# Editing a minibinder against a YkoF family protein

The target was a YkoF family thiamine/hydroxymethylpyrimidine-binding protein from an uncultured Trichococcus species.

Target sequence: MCAVEKMTSGQFSFIPIGSGDYMQEIRQVLEIIEKSGLENEVGLLSTTVKGKPEKVLKLISEIYEAMDGRCDFTLDVKLSNLCGCK

Starting binder sequence: SIQLLRLIVANKNGAHMQGAFKKDKDGNIEEAMEFTGLSSEKQKLLTDLMDELREAFEADDEDEIFRIVDRFKKEHPQFKDYDFIVPMLPLN

This is the structural model for those sequences.
Amino acid sequence: MCAVEKMTSGQFSFIPIGSGDYMQEIRQVLEIIEKSGLENEVGLLSTTVKGKPEKVLKLISEIYEAMDGRCDFTLDVKLSNLCGCK
Amino acid sequence: SIQLLRLIVANKNGAHMQGAFKKDKDGNIEEAMEFTGLSSEKQKLLTDLMDELREAFEADDEDEIFRIVDRFKKEHPQFKDYDFIVPMLPLN
Repeated sequence: MCAVEKMTSGQFSFIPIGSGDYMQEIRQVLEIIEKSGLENEVGLLSTTVKGKPEKVLKLISEIYEAMDGRCDFTLDVKLSNLCGCK
Repeated sequence: SIQLLRLIVANKNGAHMQGAFKKDKDGNIEEAMEFTGLSSEKQKLLTDLMDELREAFEADDEDEIFRIVDRFKKEHPQFKDYDFIVPMLPLN
């Protein structure tokens, strides 16, 4: 499983800053994650994503580019290439 | 019903707190908090705020959650330059 295929896990926290409808912005980010087709789970402090490295990295840029024109934000990202198979 | 409540309190200089309550599949409540760049006083106040929010979260009382946060903001002007972000998700 992990020894044969390269997999990456990502933990994303999208934090919209300033005035506005922050729930709408958060929903937009969650929709982008869901449309990526990657395995994902909304956790306590972050949304966890798993998949091939290039797809996980591309998802980060998609979130950033989609939201950069909509609001001020901080995007916390933690990435690991540890398989988590065991 | 509300399955995930987050409390995010952040300023423009990167000082922030992330807190959360989540119901697991057995209905137990998981809790986490992380602080970055905040004084001990601010950490204590935000921990107390999380403690107040727990009961309202257990009761699925969204209006009470917002009332608690609004009251906290009025009572603690040291947070006047912080954004309070309170995402509530039903999670399926």

All structures and binding outcomes described here were predicted by computation, and none was measured in an assay.

## A20->W

The edit A20->W, in the binder's second strand, was predicted to be deleterious. Alanine had rested against target L44, whereas the tryptophan mutant could not be placed on the target with confidence. The indole ring probably needed more room than the site offered, and the starting design remained the incumbent.

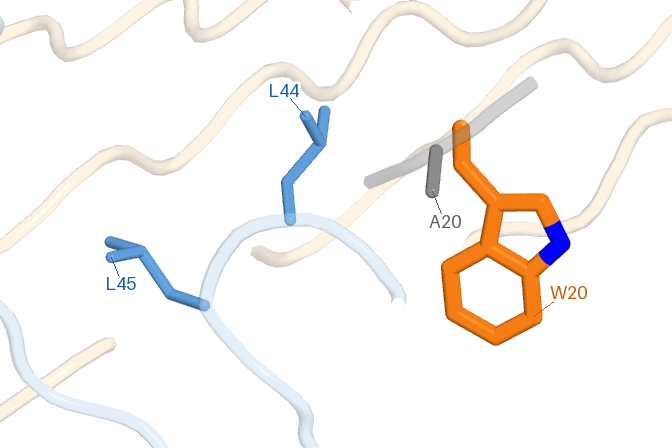
Binder edit A20->W is shown with the old side chain in gray, the new one in orange, and target L44 and L45 in blue. Here and below, any dashes link polar atoms that lie close in one sampled model; some don't hold up in repeat predictions, and the text doesn't count them.

## E31->R

Predicted binding was unchanged by E31->R in the third strand. Glutamate and arginine both only grazed target L44, which may explain why reversing the charge mattered so little. The edit was not kept.

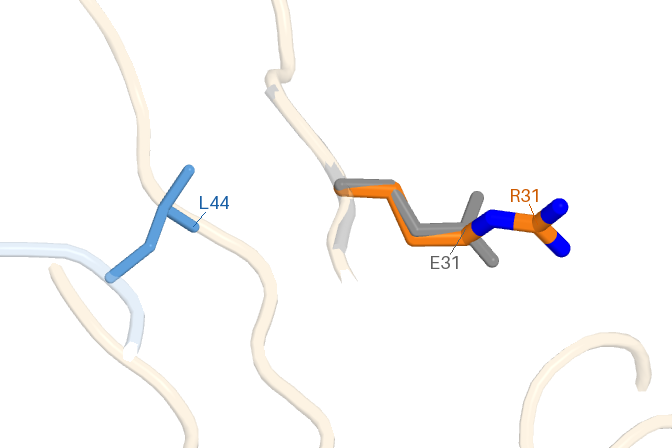
Binder edit E31->R is shown near target L44.

## A10->P, A20->R and F84->L

Together, A10->P, A20->R and F84->L reduced predicted binding, and the incumbent stayed. Binder A20 had lain against target L44, while A10 and F84 had only brushed target I17 and Y22, respectively. No reliable model of the mutant complex emerged. Crowding at position 20 was a plausible cause, but this mutant could not separate the edits.

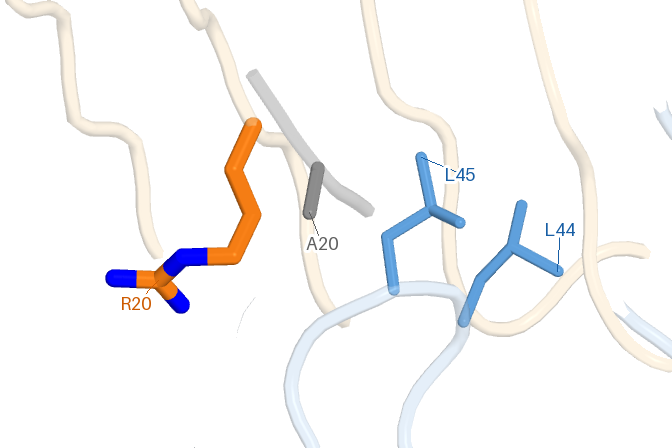
Binder edit A20->R is shown with target L44 and L45.

## L89->I

The fourth-strand edit L89->I was predicted to be neutral and was not adopted. Leucine had met target L30, but isoleucine found no lasting partner. Elsewhere, binder H16 gained contact with target I15, binder R6 left target L45, and binder K22 lost its polar links to target E41 and V42. These losses were apparently tolerable or offset.

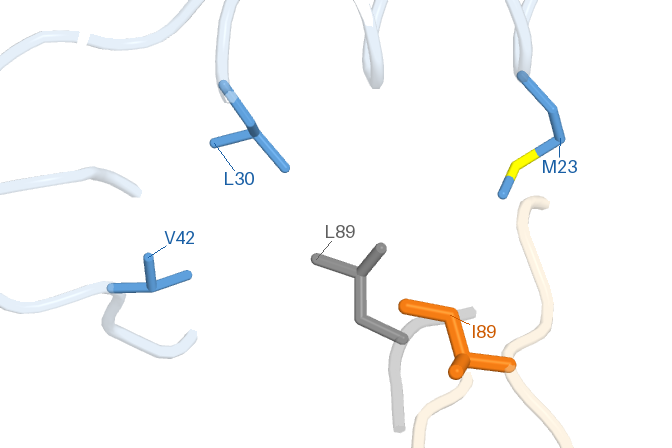
Binder edit L89->I is shown with target M23, L30 and V42.

## D83->E

Lengthening an acidic loop residue with D83->E left predicted binding unchanged. Aspartate had formed a hydrogen bond to the backbone of target G18, and glutamate simply leaned against that residue. The bond thus seemed replaceable, although the incumbent kept D83.

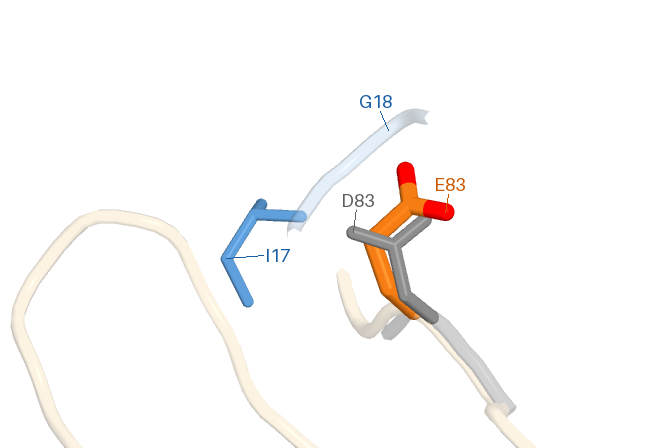
Binder edit D83->E is shown beside target I17 and G18.

## M88->F

M88->F, in the fourth strand, was neutral in the prediction and was not retained. Methionine had scarcely reached target M23, and phenylalanine made no consistent contact. Binder H16 and Q18 gained interactions while R6 and K22 lost some, shifts that may have balanced out.

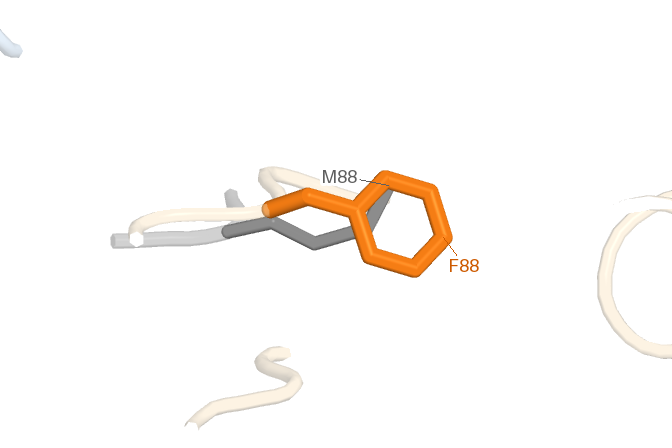
Binder edit M88->F is shown, with no target residue close enough to draw.

## E30->Y

Predicted binding was reduced by E30->Y in the third strand, so the edit was discarded. The glutamate had packed against target L44, and with tyrosine the bound arrangement became uncertain. A rigid ring may have fitted poorly where a flexible chain had lain, but no dependable contacts were available to confirm this.

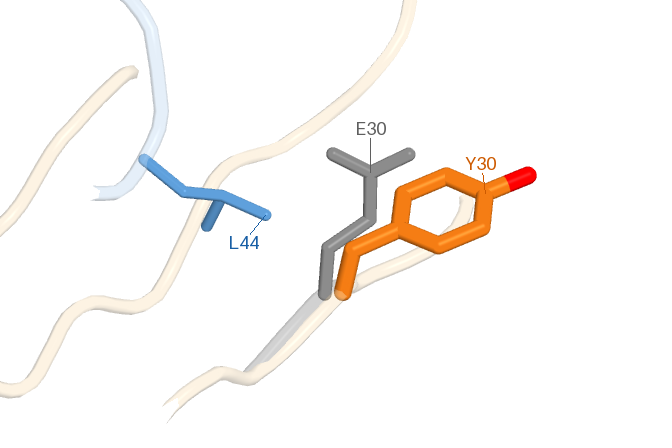
Binder edit E30->Y is shown next to target L44.

## K22->Y

The second-strand mutant K22->Y showed unchanged predicted binding and did not replace the incumbent. Lysine had made a salt bridge to target E41, a hydrogen bond to the backbone of target V42, and nonpolar contact with target L44. Tyrosine preserved only the last of these. Binder R6 and E30 also lost contacts, but new hydrogen bonds from binder H16 and Q18 to target D76 and S13 may have compensated.

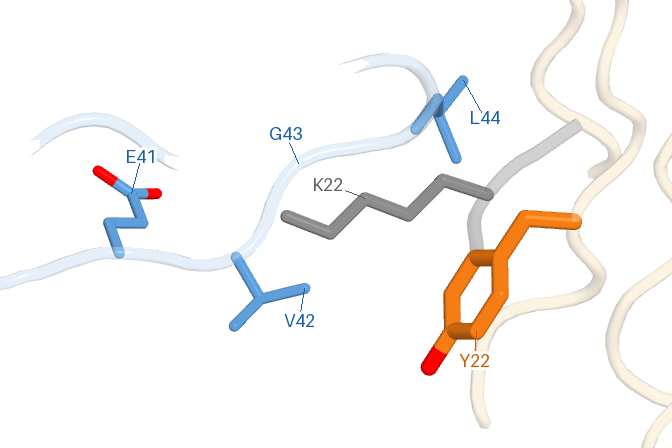
Binder edit K22->Y is shown with target E41, V42, G43 and L44.

## A20->L

A20->L was predicted to be deleterious and was set aside. Alanine's contact with target L44 gave way to a complex that could not be modelled confidently. Leucine is ordinarily a good partner for another leucine, so the difficulty probably lay in size, as with tryptophan.

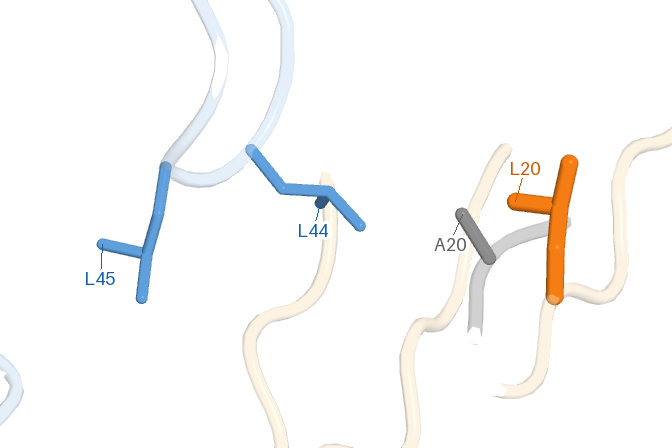
Binder edit A20->L is shown with target L44 and L45.

## I85->L

Predicted binding was improved by I85->L in the fourth strand, and this mutant became the incumbent. Isoleucine had packed against target Y22, while leucine reached both Y22 and P16. Moving the branch point outward apparently let the side chain fit against both rings. Binder H16 also engaged target I15 and D76, although binder K22 lost its bond to target V42 and binder L89 left target L30.

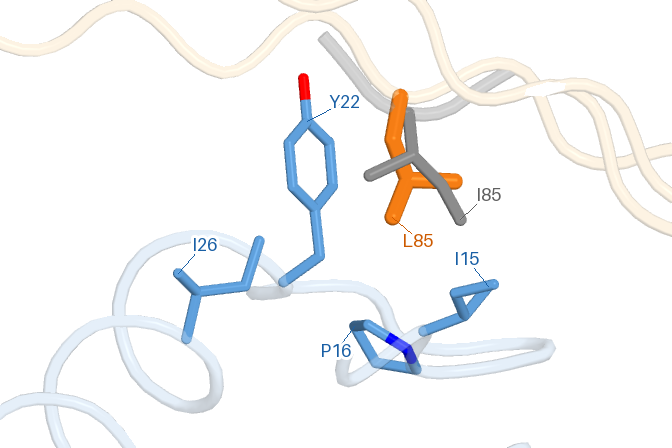
Binder edit I85->L is shown among target I15, P16, Y22 and I26.

## E31->D

The edit E31->D was predicted to be beneficial and was carried forward alongside L85. In the incumbent, glutamate had no persistent contact with the target, and aspartate only skimmed target L44. Neighbouring binder E30 meanwhile loosened its contact with L44. These small changes did not explain the gain.

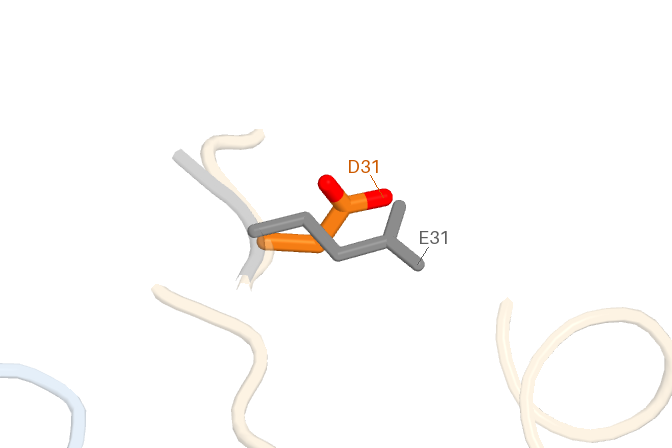
Binder edit E31->D is shown, with no target residue near enough to include.

## L4->N, E30->W and L85->I

Combining L4->N, E30->W and L85->I greatly reduced predicted binding, and none was kept. The polar asparagine gave up the contact that binder L4 had made with target L44, while tryptophan, like the glutamate before it, hardly reached L44. Isoleucine at position 85 retained target Y22 but lost P16, undoing an earlier favorable edit. Binder R6 also lost its hydrogen bonds to the backbone of target G43 and L44. Each edit's share of the decline remained unknown.

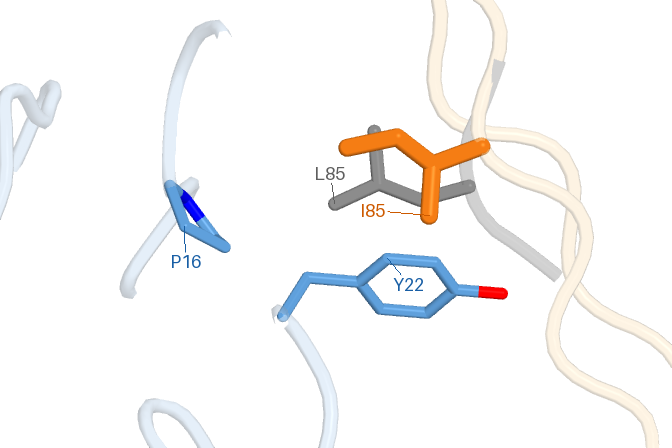
Binder edit L85->I is shown with target P16 and Y22.

## A20->R

On its own, A20->R was predicted to be strongly deleterious, and the incumbent stood. Where alanine had simply touched target L44, arginine lay against G43 and L44 and formed hydrogen bonds to their backbone. However, despite some gains elsewhere, binder R6 lost its bond to target G43, and binder H16 lost target I15 and D76. The long side chain probably made its contacts at the expense of the surrounding fit.

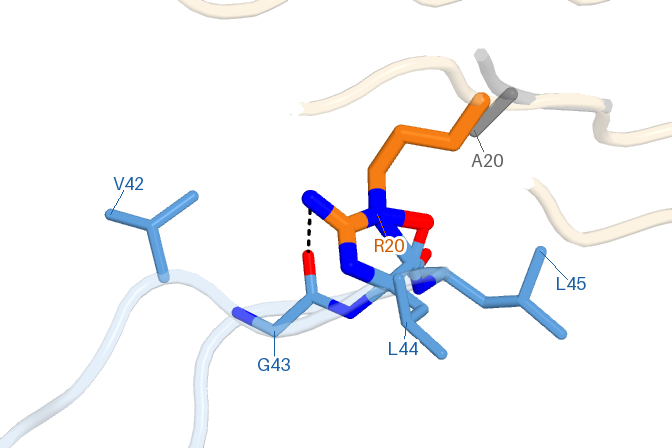
Binder edit A20->R is shown with target V42, G43, L44 and L45.

## A20->V, E34->A and P90->A

Predicted binding was sharply reduced by A20->V, E34->A and P90->A together, so the mutant was dropped. Binder A20 had sat against target L44, whereas E34 and P90 had made only glancing contact with target L45 and V42, respectively. The mutant yielded no trustworthy bound structure. Even valine may have been too large for position 20, although the other edits could have contributed.

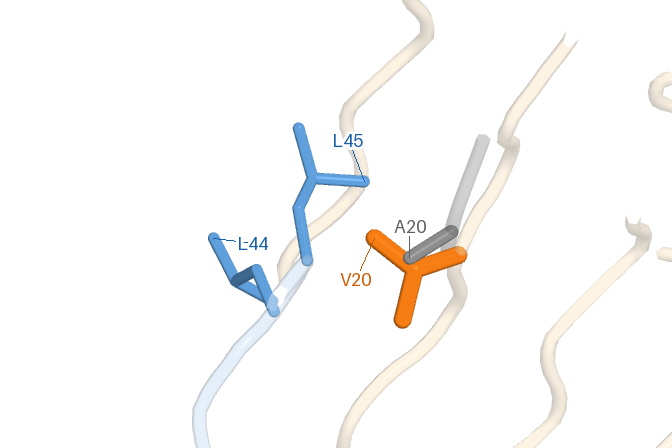
Binder edit A20->V is shown with target L44 and L45.

## M33->L

The third-strand edit M33->L was deleterious in the prediction and was not retained. Both side chains merely brushed target L45, and no other contact changed, so the interface offered no explanation.

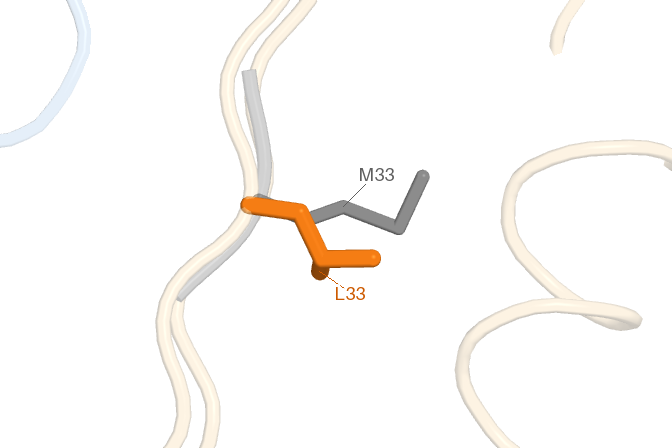
Binder edit M33->L is shown, with no target residue within drawing range.

## R6->Y, K12->A and E30->K

The mutant carrying R6->Y, K12->A and E30->K had greatly reduced predicted binding and was rejected. Binder R6 had formed hydrogen bonds to the backbone of target G43 and L44. Tyrosine packed against L44 and L45 but kept only the bond to G43. Shortening binder K12 weakened its contact with target I17, and position 30 stayed at the fringe of target L44. The loss could not be assigned to any one edit.

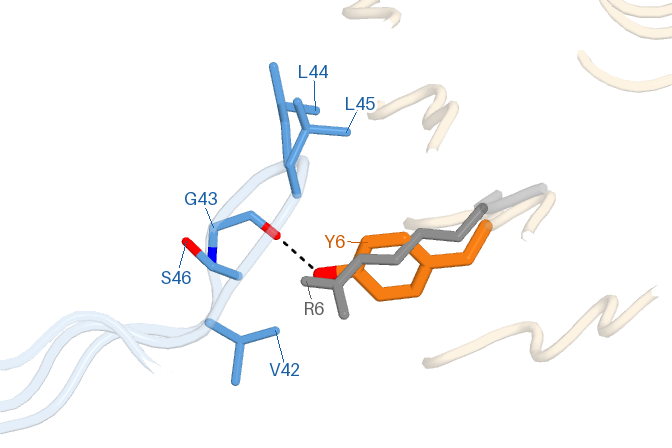
Binder edit R6->Y is shown along target V42 through S46.

## R6->M

R6->M, in the first strand, was predicted to be strongly deleterious, and arginine was retained. Methionine only grazed target L44, giving up the hydrogen bonds to the G43 and L44 backbone and the packing against L45. Binder H16 and Q18 lost hydrogen bonds too, and gains at binder K22, P87 and L91 did not make up the difference. Arginine's guanidinium group can donate to backbone carbonyls, as methionine's side chain cannot, so it probably anchored this target loop.

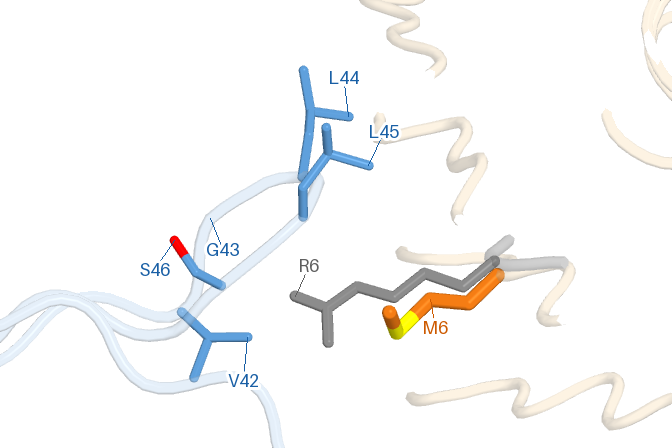
Binder edit R6->M is shown along target V42 through S46.

## I8->M, A10->P and P87->L

Predicted binding was improved by I8->M, A10->P and P87->L, and all were carried forward. Binder I8 had packed against target I15, whereas methionine lightly touched F14, I15 and I26. Proline at position 10 turned alanine's faint contacts with target I15 and I17 into closer packing. At position 87, leucine kept target I26 and exchanged Y22 for M23.

Elsewhere, binder Q18 reached target L45 and binder K22 recovered its polar links to target E41 and V42, while binder L4 and H16 lost contacts. Better coverage of the nonpolar surface was a plausible reason for the gain, but the credit belonged to the edits as a group.

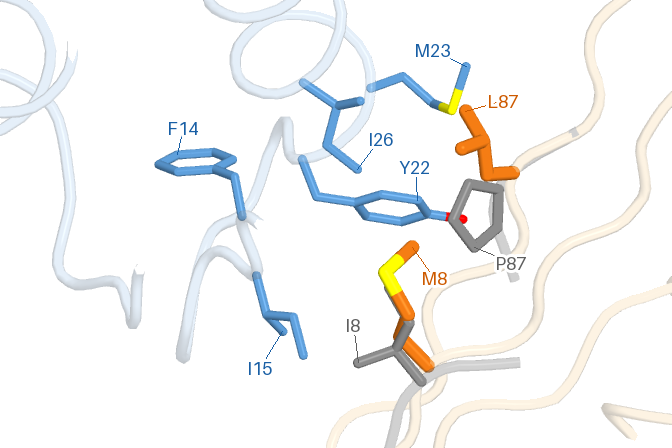
Binder edits P87->L and I8->M are shown with target F14, I15, Y22, M23 and I26.

## The design with I8->M, A10->P, E31->D, I85->L and P87->L

The last incumbent was the best design overall. Its predicted binding was greatly improved over the start, and its interface was modelled with confidence.

Final binder sequence: SIQLLRLMVPNKNGAHMQGAFKKDKDGNIEDAMEFTGLSSEKQKLLTDLMDELREAFEADDEDEIFRIVDRFKKEHPQFKDYDFLVLMLPLN

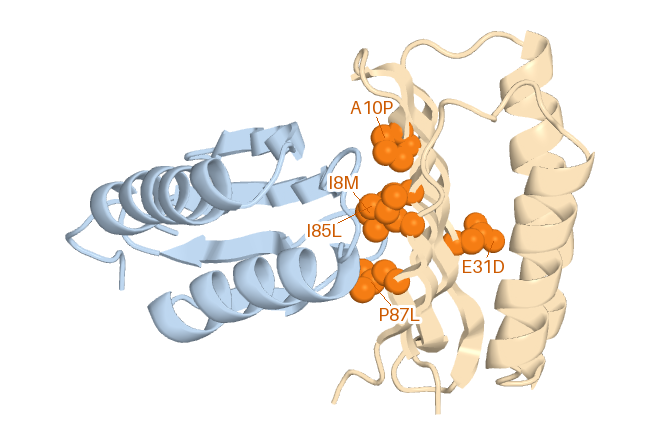
The final complex is shown with the target in pale blue, the binder in pale orange, and side chains that differ from the start as orange spheres.

## What the predictions favored

At the target loop from G43 to L45, the predictions favored arginine at binder position 6, bonded to the backbone, and alanine at position 20, close against L44. Binder A32 also lay against this loop but was never varied. Binder K22 met target E41, V42 and L44, although tyrosine served about equally well.

Across target I15 to I26, the predictions favored nonpolar side chains of suitable shape. Leucine at binder position 85 was preferred to isoleucine, while M8, P10 and L87 were supported only as a set. Hydrogen bonds from binder Q18, D83 and the V86 backbone to target S13, G18 and Y22, respectively, accompanied this packing, and binder L91 rested on target V42. At the margin, the binder did better with D31 and M33, for reasons the contacts did not reveal.

The edits to avoid, according to the predictions, were placing tyrosine at binder position 30, removing the hydrogen-bonding side chain of R6, and enlarging A20, even when the larger residue made new contacts of its own.